# Minibinder variants against carbon monoxide dehydrogenase subunit G

The target was carbon monoxide dehydrogenase subunit G from Pseudomonadota.

Target sequence: MEFNMSMVVPATPAELWSTLIDVPRISGCIPGCENVEEIERLATYKATVKQKIGPFKVEVPADIIVESITEPSHVRTRATGRDKITGTRLAVVLDVTVTPEGAGSTFAVDAKVDVQGRLATMGFGVIKRRVDQNFEEFEKRLKEMLGAT

Starting binder sequence: NNPDDLTPEEQEEKREIAKKAAEQFLEAAQKVLEARKAAGGKLTPDIKEEIDQLIKFRALVIDILGEYPALVEEESLKTFKEGEKVLDWLINN

The predicted pose of the binder on its target:
Amino acid sequence: MEFNMSMVVPATPAELWSTLIDVPRISGCIPGCENVEEIERLATYKATVKQKIGPFKVEVPADIIVESITEPSHVRTRATGRDKITGTRLAVVLDVTVTPEGAGSTFAVDAKVDVQGRLATMGFGVIKRRVDQNFEEFEKRLKEMLGAT
Amino acid sequence: NNPDDLTPEEQEEKREIAKKAAEQFLEAAQKVLEARKAAGGKLTPDIKEEIDQLIKFRALVIDILGEYPALVEEESLKTFKEGEKVLDWLINN
Repeated sequence: MEFNMSMVVPATPAELWSTLIDVPRISGCIPGCENVEEIERLATYKATVKQKIGPFKVEVPADIIVESITEPSHVRTRATGRDKITGTRLAVVLDVTVTPEGAGSTFAVDAKVDVQGRLATMGFGVIKRRVDQNFEEFEKRLKEMLGAT
Repeated sequence: NNPDDLTPEEQEEKREIAKKAAEQFLEAAQKVLEARKAAGGKLTPDIKEEIDQLIKFRALVIDILGEYPALVEEESLKTFKEGEKVLDWLINN
């Protein structure tokens, strides 16, 4: 499953980039993301992700790997985890791009989401709706975070 | 499947998974029932979709419970059956 978003923010590319690579800080924009641990800066992290997919509540311990980084403009991450109740394996690859836009920046995300196991029986539409809602909430929280600074 | 192929720790894990799945199903069914009450008993389009999702959730729980039936505690089965009663009411009314 592939998803994308983009938004223009008033922050300069350097300001936006410094926020994005501050993983504990940016994790506050991700719905359900808790207990973020930095294992190695800009390389590996752990978190717990709690989501409701339709009527089903998942709690996924996630391992996060920075697969590539080109400062100050691009980062690719892979997050993987397994829901213990269903045995469902979840993988998300994010490609994040920062480009100048006037006095501000364009923030763009391309996401590839892979869901393998019992949770997929809830249907593609339910999963897609959850991811779309998460992107909308992330955009809202990021704008608030950058506007408050 | 045969629980003798599992360690005692794996057996306890499967038991807890079945319990959690049954509990989540009952809770989800009760929430849809409460939403219907809040809507004055009406079967709105949103409530119809929630019922359809519950039907799929029931199938998922049946699959989970069926993996190691001998490990499903009687209380977990009672919890699941209670959720099925709520869902059956929602479907038929």

Every structure and effect described here came from computational prediction of the interface, not from measurement.

## The nonpolar face of helix 2 and its neighbors

The first mutant changed binder leucine 60 to threonine and was predicted to weaken binding. In the parent sequence, the best design at any given point, Leu60 on helix 2 rested against the target's Thr86 and Met122. The mutant could not be placed reliably on the target, so its contacts were unknown. Threonine is smaller and more polar than leucine, and probably made a poorer partner for the methionine.

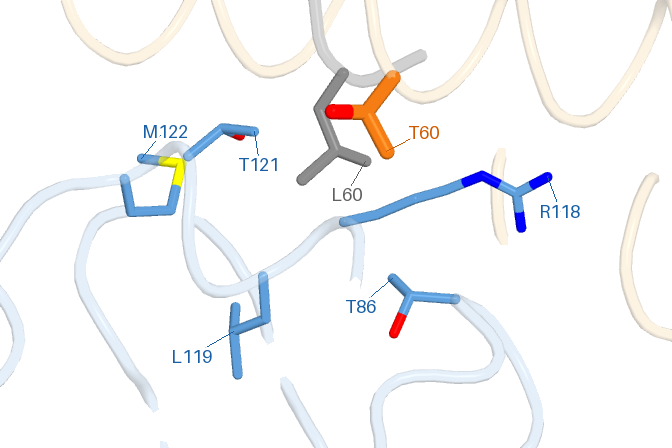
Binder leucine 60 to threonine, with the old side chain in gray, the new one in orange and target residues, including Thr86, Arg118 and Met122, in blue. Only one of the repeated predictions is pictured each time, with dashes for its possible hydrogen bonds; the text counts only contacts that most of the models share.

Changing isoleucine 64 to phenylalanine was strongly disfavored by the calculation. Binder Ile64, one turn along the same helix, had lain against target Arg118, whose long side chain offers a nonpolar stretch below its charged tip. No dependable arrangement emerged for the mutant, but a rigid ring may have been too bulky for this spot.

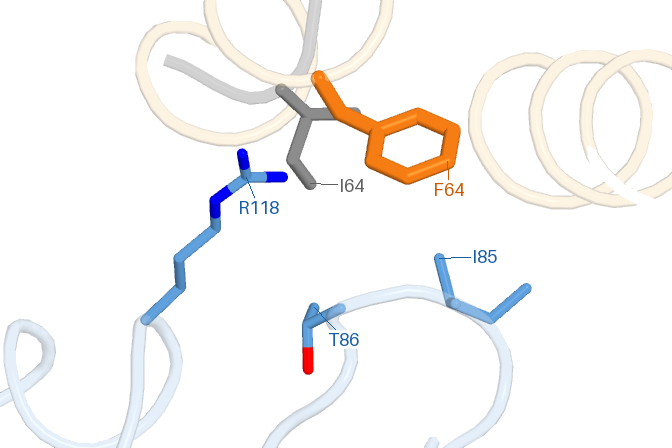
Binder isoleucine 64 to phenylalanine, beside target Ile85, Thr86 and Arg118.

A double mutant, glutamine 24 to isoleucine with phenylalanine 57 to leucine, was expected to be a much weaker binder. On binder helix 1, Gln24 had touched target Phe56 and hydrogen-bonded to the backbone of target Lys57. Binder Phe57 had covered the target's Pro55, Phe56 and Met122. The mutations removed a hydrogen-bonding amide and an aromatic ring at once, and with the mutant's position uncertain, neither loss could be singled out.

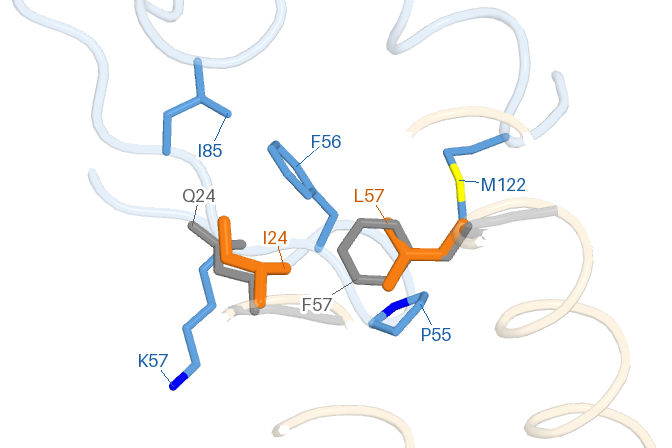
Binder glutamine 24 to isoleucine and phenylalanine 57 to leucine, overlaid on the parent's pose near target Pro55, Phe56, Lys57 and Met122.

On its own, phenylalanine 57 to glutamine was expected to reduce affinity sharply. The ring's target partners, Pro55, Phe56 and Met122, were all nonpolar. The mutant gave no trustworthy complex, but a likely explanation was that an amide placed among them would give up hydrogen bonds to water and get little in return.

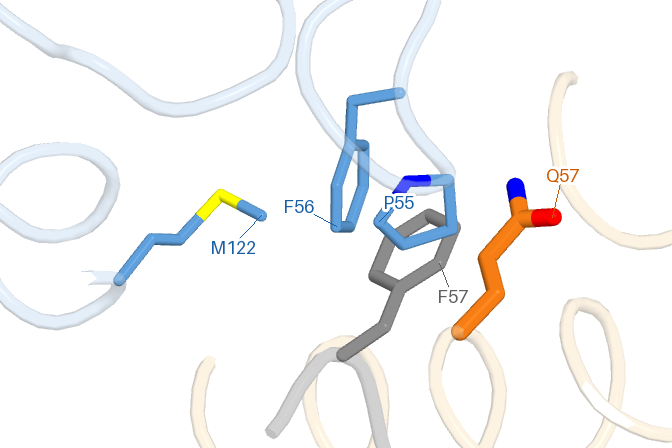
Binder phenylalanine 57 to glutamine, with target Pro55, Phe56 and Met122.

Glutamine 24 to tyrosine, paired with lysine 56 to valine, was predicted to weaken binding. Binder Lys56 had leaned on target Met122, while binder Gln24 had supplied the hydrogen bond to the target backbone. The new contacts could not be assigned. Valine's short reach and tyrosine's bulk were both plausible causes.

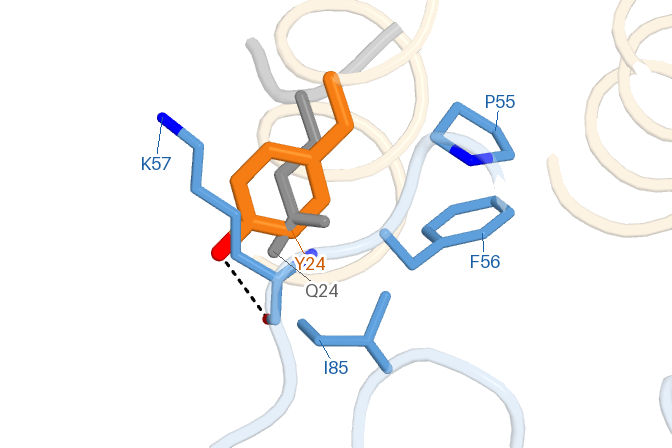
Binder glutamine 24 to tyrosine, near target Pro55, Phe56, Lys57 and Ile85.

With isoleucine 64 changed to tryptophan, the expected affinity fell steeply. The parent's contact with target Arg118 gave way to an uncertain placement of the whole binder. Taken with the phenylalanine result, this suggested that binder position 64 had little room for an aromatic ring.

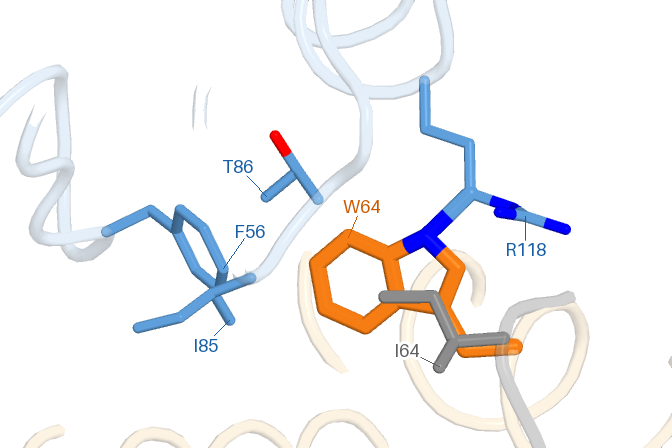
Binder isoleucine 64 to tryptophan, among target Phe56, Ile85, Thr86 and Arg118.

Leucine 60 to isoleucine was predicted to strengthen binding greatly, and this mutant became the parent sequence. Where the leucine had met target Thr86 and Met122, the isoleucine met target Arg118 and Met122. Elsewhere, binder Glu13 gained packing and a salt bridge with target Lys84, and binder Gln53 reached target Met122.

Leucine and isoleucine are the same size, but isoleucine branches closer to the backbone, which may have let the helix settle differently. Threonine branches there too and had been disfavored, so the position seemed to need nonpolar bulk as well as shape.

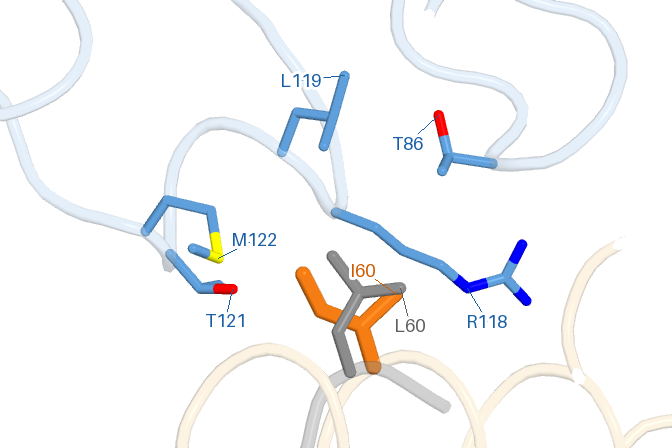
Binder leucine 60 to isoleucine, with target Thr86, Arg118, Leu119, Thr121 and Met122.

In this new parent sequence, phenylalanine 57 to proline was heavily disfavored by the calculation. The ring had been sitting against target Pro55 and Phe56, and no reliable binding mode was found without it. Proline lacks the backbone hydrogen that a helix uses for bonding, so it probably distorted helix 2 as well as shrinking the contact surface.

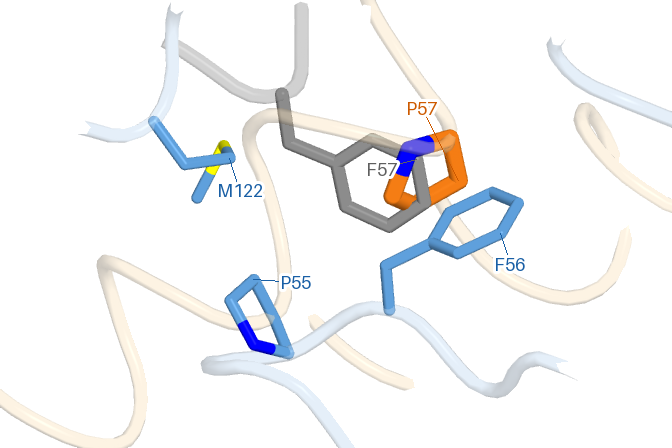
Binder phenylalanine 57 to proline, superimposed on the parent's pose beside target Pro55, Phe56 and Met122.

Combining glutamine 24 to tyrosine with isoleucine 64 to serine gave what was expected to be a far weaker binder. In the parent, binder Gln24 still bonded to the backbone of target Lys57, and binder Ile64 now nestled among target Ile85, Thr86 and Arg118. The mutant's contacts were unresolved. A small, polar serine would probably fill that space poorly, but tyrosine 24 had also appeared in an earlier disfavored pair, so either mutation could have contributed.

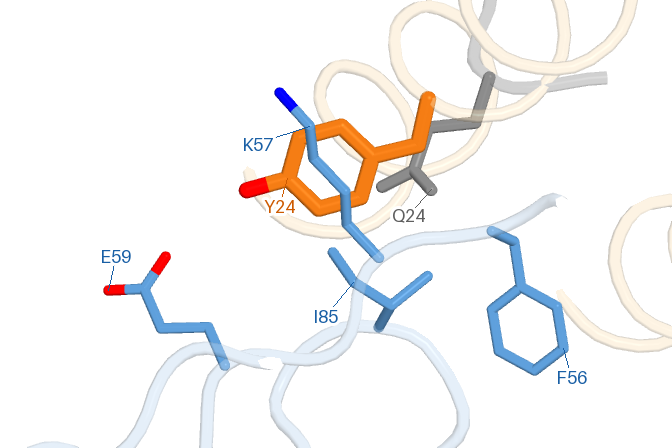
Binder glutamine 24 to tyrosine, shown with target Phe56, Lys57, Glu59 and Ile85.

## Around target Arg118 and Met122

Aspartate 63 to glutamate was expected to reduce affinity. Both versions of this helix 2 residue formed a salt bridge with target Arg118, so the contacts did not explain the difference. One possibility was that the longer glutamate lost more freedom of movement in making the same pairing.

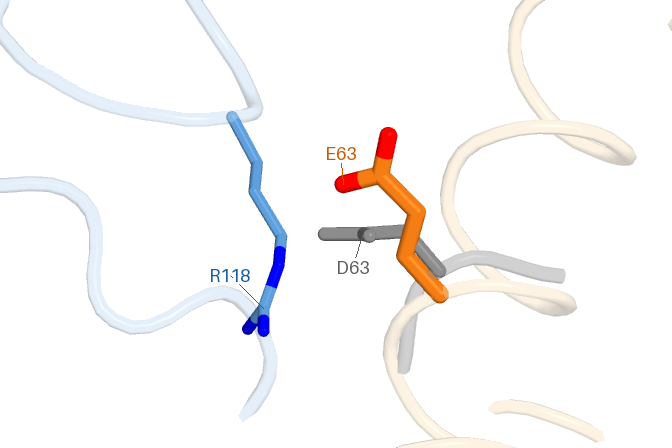
Binder aspartate 63 to glutamate, next to target Arg118.

Together, isoleucine 64 to valine and glutamate 67 to phenylalanine left predicted binding about the same, and neither was kept. The smaller valine held on to target Arg118 but no longer reached target Ile85 or Thr86. Binder Glu67 had formed a salt bridge with that arginine, which the phenylalanine only grazed. These lost contacts may have mattered little, although opposing effects of the two mutations could not be excluded.

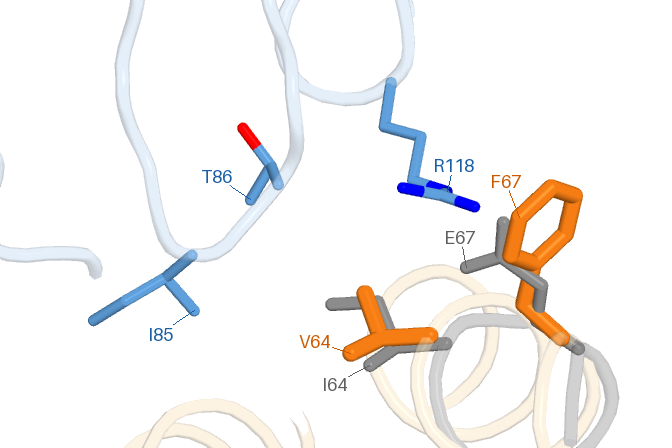
Binder isoleucine 64 to valine and glutamate 67 to phenylalanine, with target Ile85, Thr86 and Arg118.

Lysine 56 to arginine was neither favored nor disfavored by the calculation, so the parent sequence kept its lysine. Each residue lay along target Met122 and hydrogen-bonded to its backbone. Both are long, positively charged hydrogen-bond donors, and they appeared to do the same job.

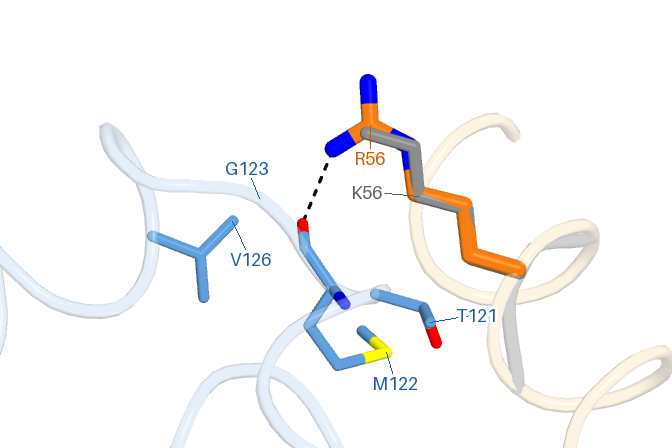
Binder lysine 56 to arginine, alongside target Thr121, Met122, Gly123 and Val126.

Changing glutamine 24 to valine and phenylalanine 57 to isoleucine made little difference to expected affinity, and the pair was not carried forward. Binder Val24 traded the backbone hydrogen bond for packing against target Pro55 and Phe56. Binder Ile57 kept the ring's contacts with those two residues and added target Met122, while binder Ile60 picked up target Thr121.

Two salt bridges disappeared, from binder Glu27 to target Lys57 and from binder Glu49 to target Arg129, as did a close approach of like charges between binder Lys31 and target Lys57. Gains and losses may have balanced. In this setting neither the amide at 24 nor the ring at 57 was indispensable, even though a similar pair of mutations had fared badly in the starting sequence.

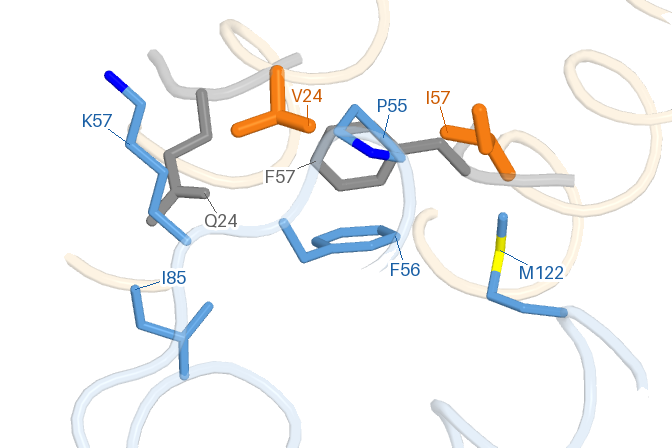
Binder glutamine 24 to valine and phenylalanine 57 to isoleucine, near target Pro55, Phe56, Lys57 and Met122.

The mutation of isoleucine 64 to methionine was predicted to weaken binding. Methionine touched the same target residues, Ile85, Thr86 and Arg118, but binder Glu13 lost both its packing and its salt bridge with target Lys84. The longer side chain may have shifted the binder slightly. That reading agreed with the other mutants at position 64, where only compact, nonpolar valine had been tolerated.

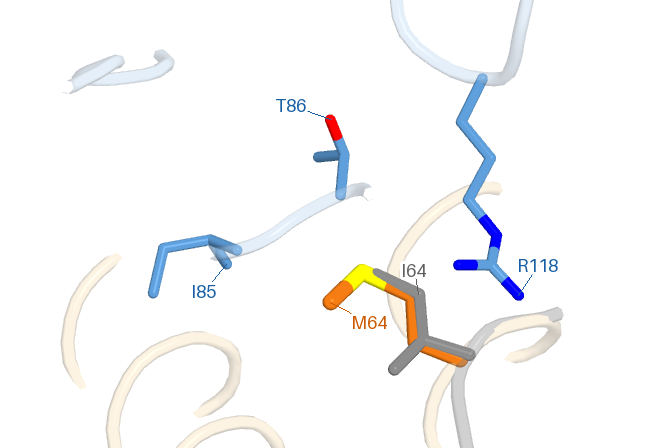
Binder isoleucine 64 to methionine, with target Ile85, Thr86 and Arg118.

## The charged rim and the patch at target Pro55

Lysine 31 to glutamate, together with glutamine 53 to glutamate, was expected to enhance affinity, and both entered the parent sequence. On helix 1, binder Lys31 had held a positive charge close to target Lys52 and Lys57, whereas Glu31 formed salt bridges with both. On helix 2, binder Glu53 preserved the glutamine's contacts with target Pro55, Met122 and Val126 and added a salt bridge to target Arg129.

One mutation thus replaced a likely repulsion with attraction, and the other added charge with almost no change of shape. Both suited this positively charged rim, but their separate contributions were not tested.

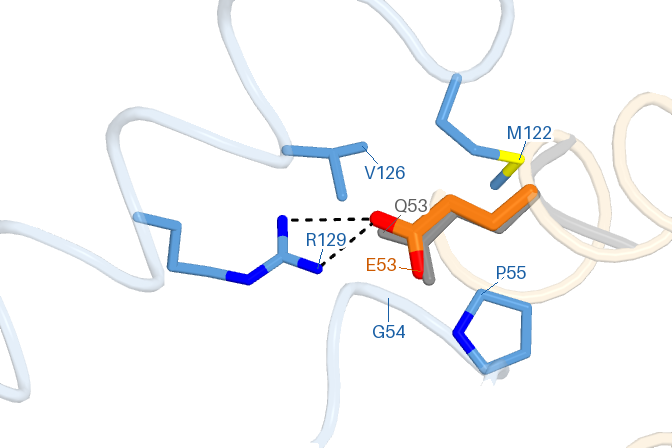
Binder glutamine 53 to glutamate, among target Gly54, Pro55, Met122, Val126 and Arg129.

Phenylalanine 57 to methionine was favored by the calculation and was retained. Like the ring before it, binder Met57 rested on target Pro55 and Phe56, while binder Ile60 lost a contact with target Leu119. These contacts did not account for the gain. Methionine is nonpolar, flexible and comfortable in a helix, so it may have conformed to the patch more easily than a rigid ring.

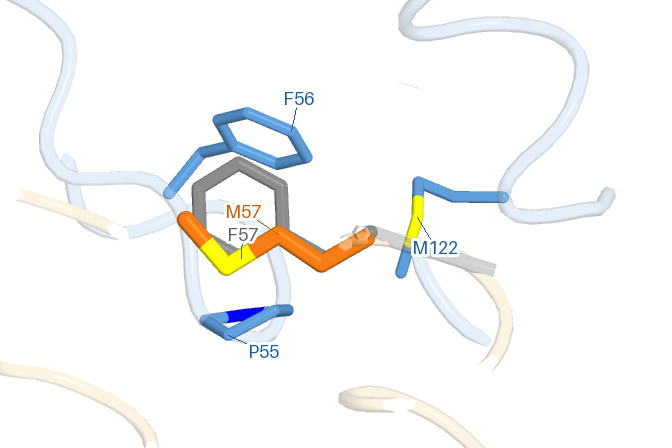
Binder phenylalanine 57 to methionine, beside target Pro55, Phe56 and Met122.

## The whole interface

The best design overall had this sequence: NNPDDLTPEEQEEKREIAKKAAEQFLEAAQEVLEARKAAGGKLTPDIKEEIDELIKMRAIVIDILGEYPALVEEESLKTFKEGEKVLDWLINN

It carried lysine 31 to glutamate, glutamine 53 to glutamate, phenylalanine 57 to methionine and leucine 60 to isoleucine. Its interface was modelled with confidence, and it was expected to be a much stronger binder than the starting sequence.

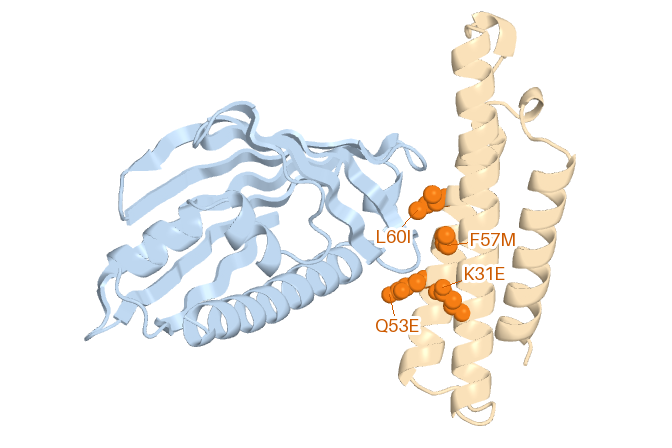
The whole final complex, with the target in pale blue, the binder in pale orange and side chains that differ from the start as orange spheres.

The predictions favored a nonpolar stripe along binder helix 2. It consisted of methionine at 57 against target Pro55 and Phe56, isoleucine at 60 against target Phe56, Arg118 and Met122, and a compact, branched isoleucine at 64 against target Ile85, Thr86 and Arg118. Beside it, lysine or arginine served equally at binder position 56. On helix 1, Gln24 bonded to the target backbone, and Ile17 and Lys20, which were never varied, covered target Ile85.

Around that stripe, the favored design met the target's positive charges with acidic side chains. Binder Glu13 faced target Lys84, binder Glu27 and Glu31 faced target Lys57, and Glu31 also reached target Lys52. Binder Glu49 and Glu53 paired with target Arg129, and binder Asp63 and Glu67 with target Arg118.

The predictions argued against giving the binder glutamine or proline at 57, threonine at 60, glutamate in place of aspartate at 63, or an aromatic ring or methionine at 64. Tyrosine at 24, serine at 64 and a positive charge at 31 also looked best avoided, though that evidence came only from double mutants.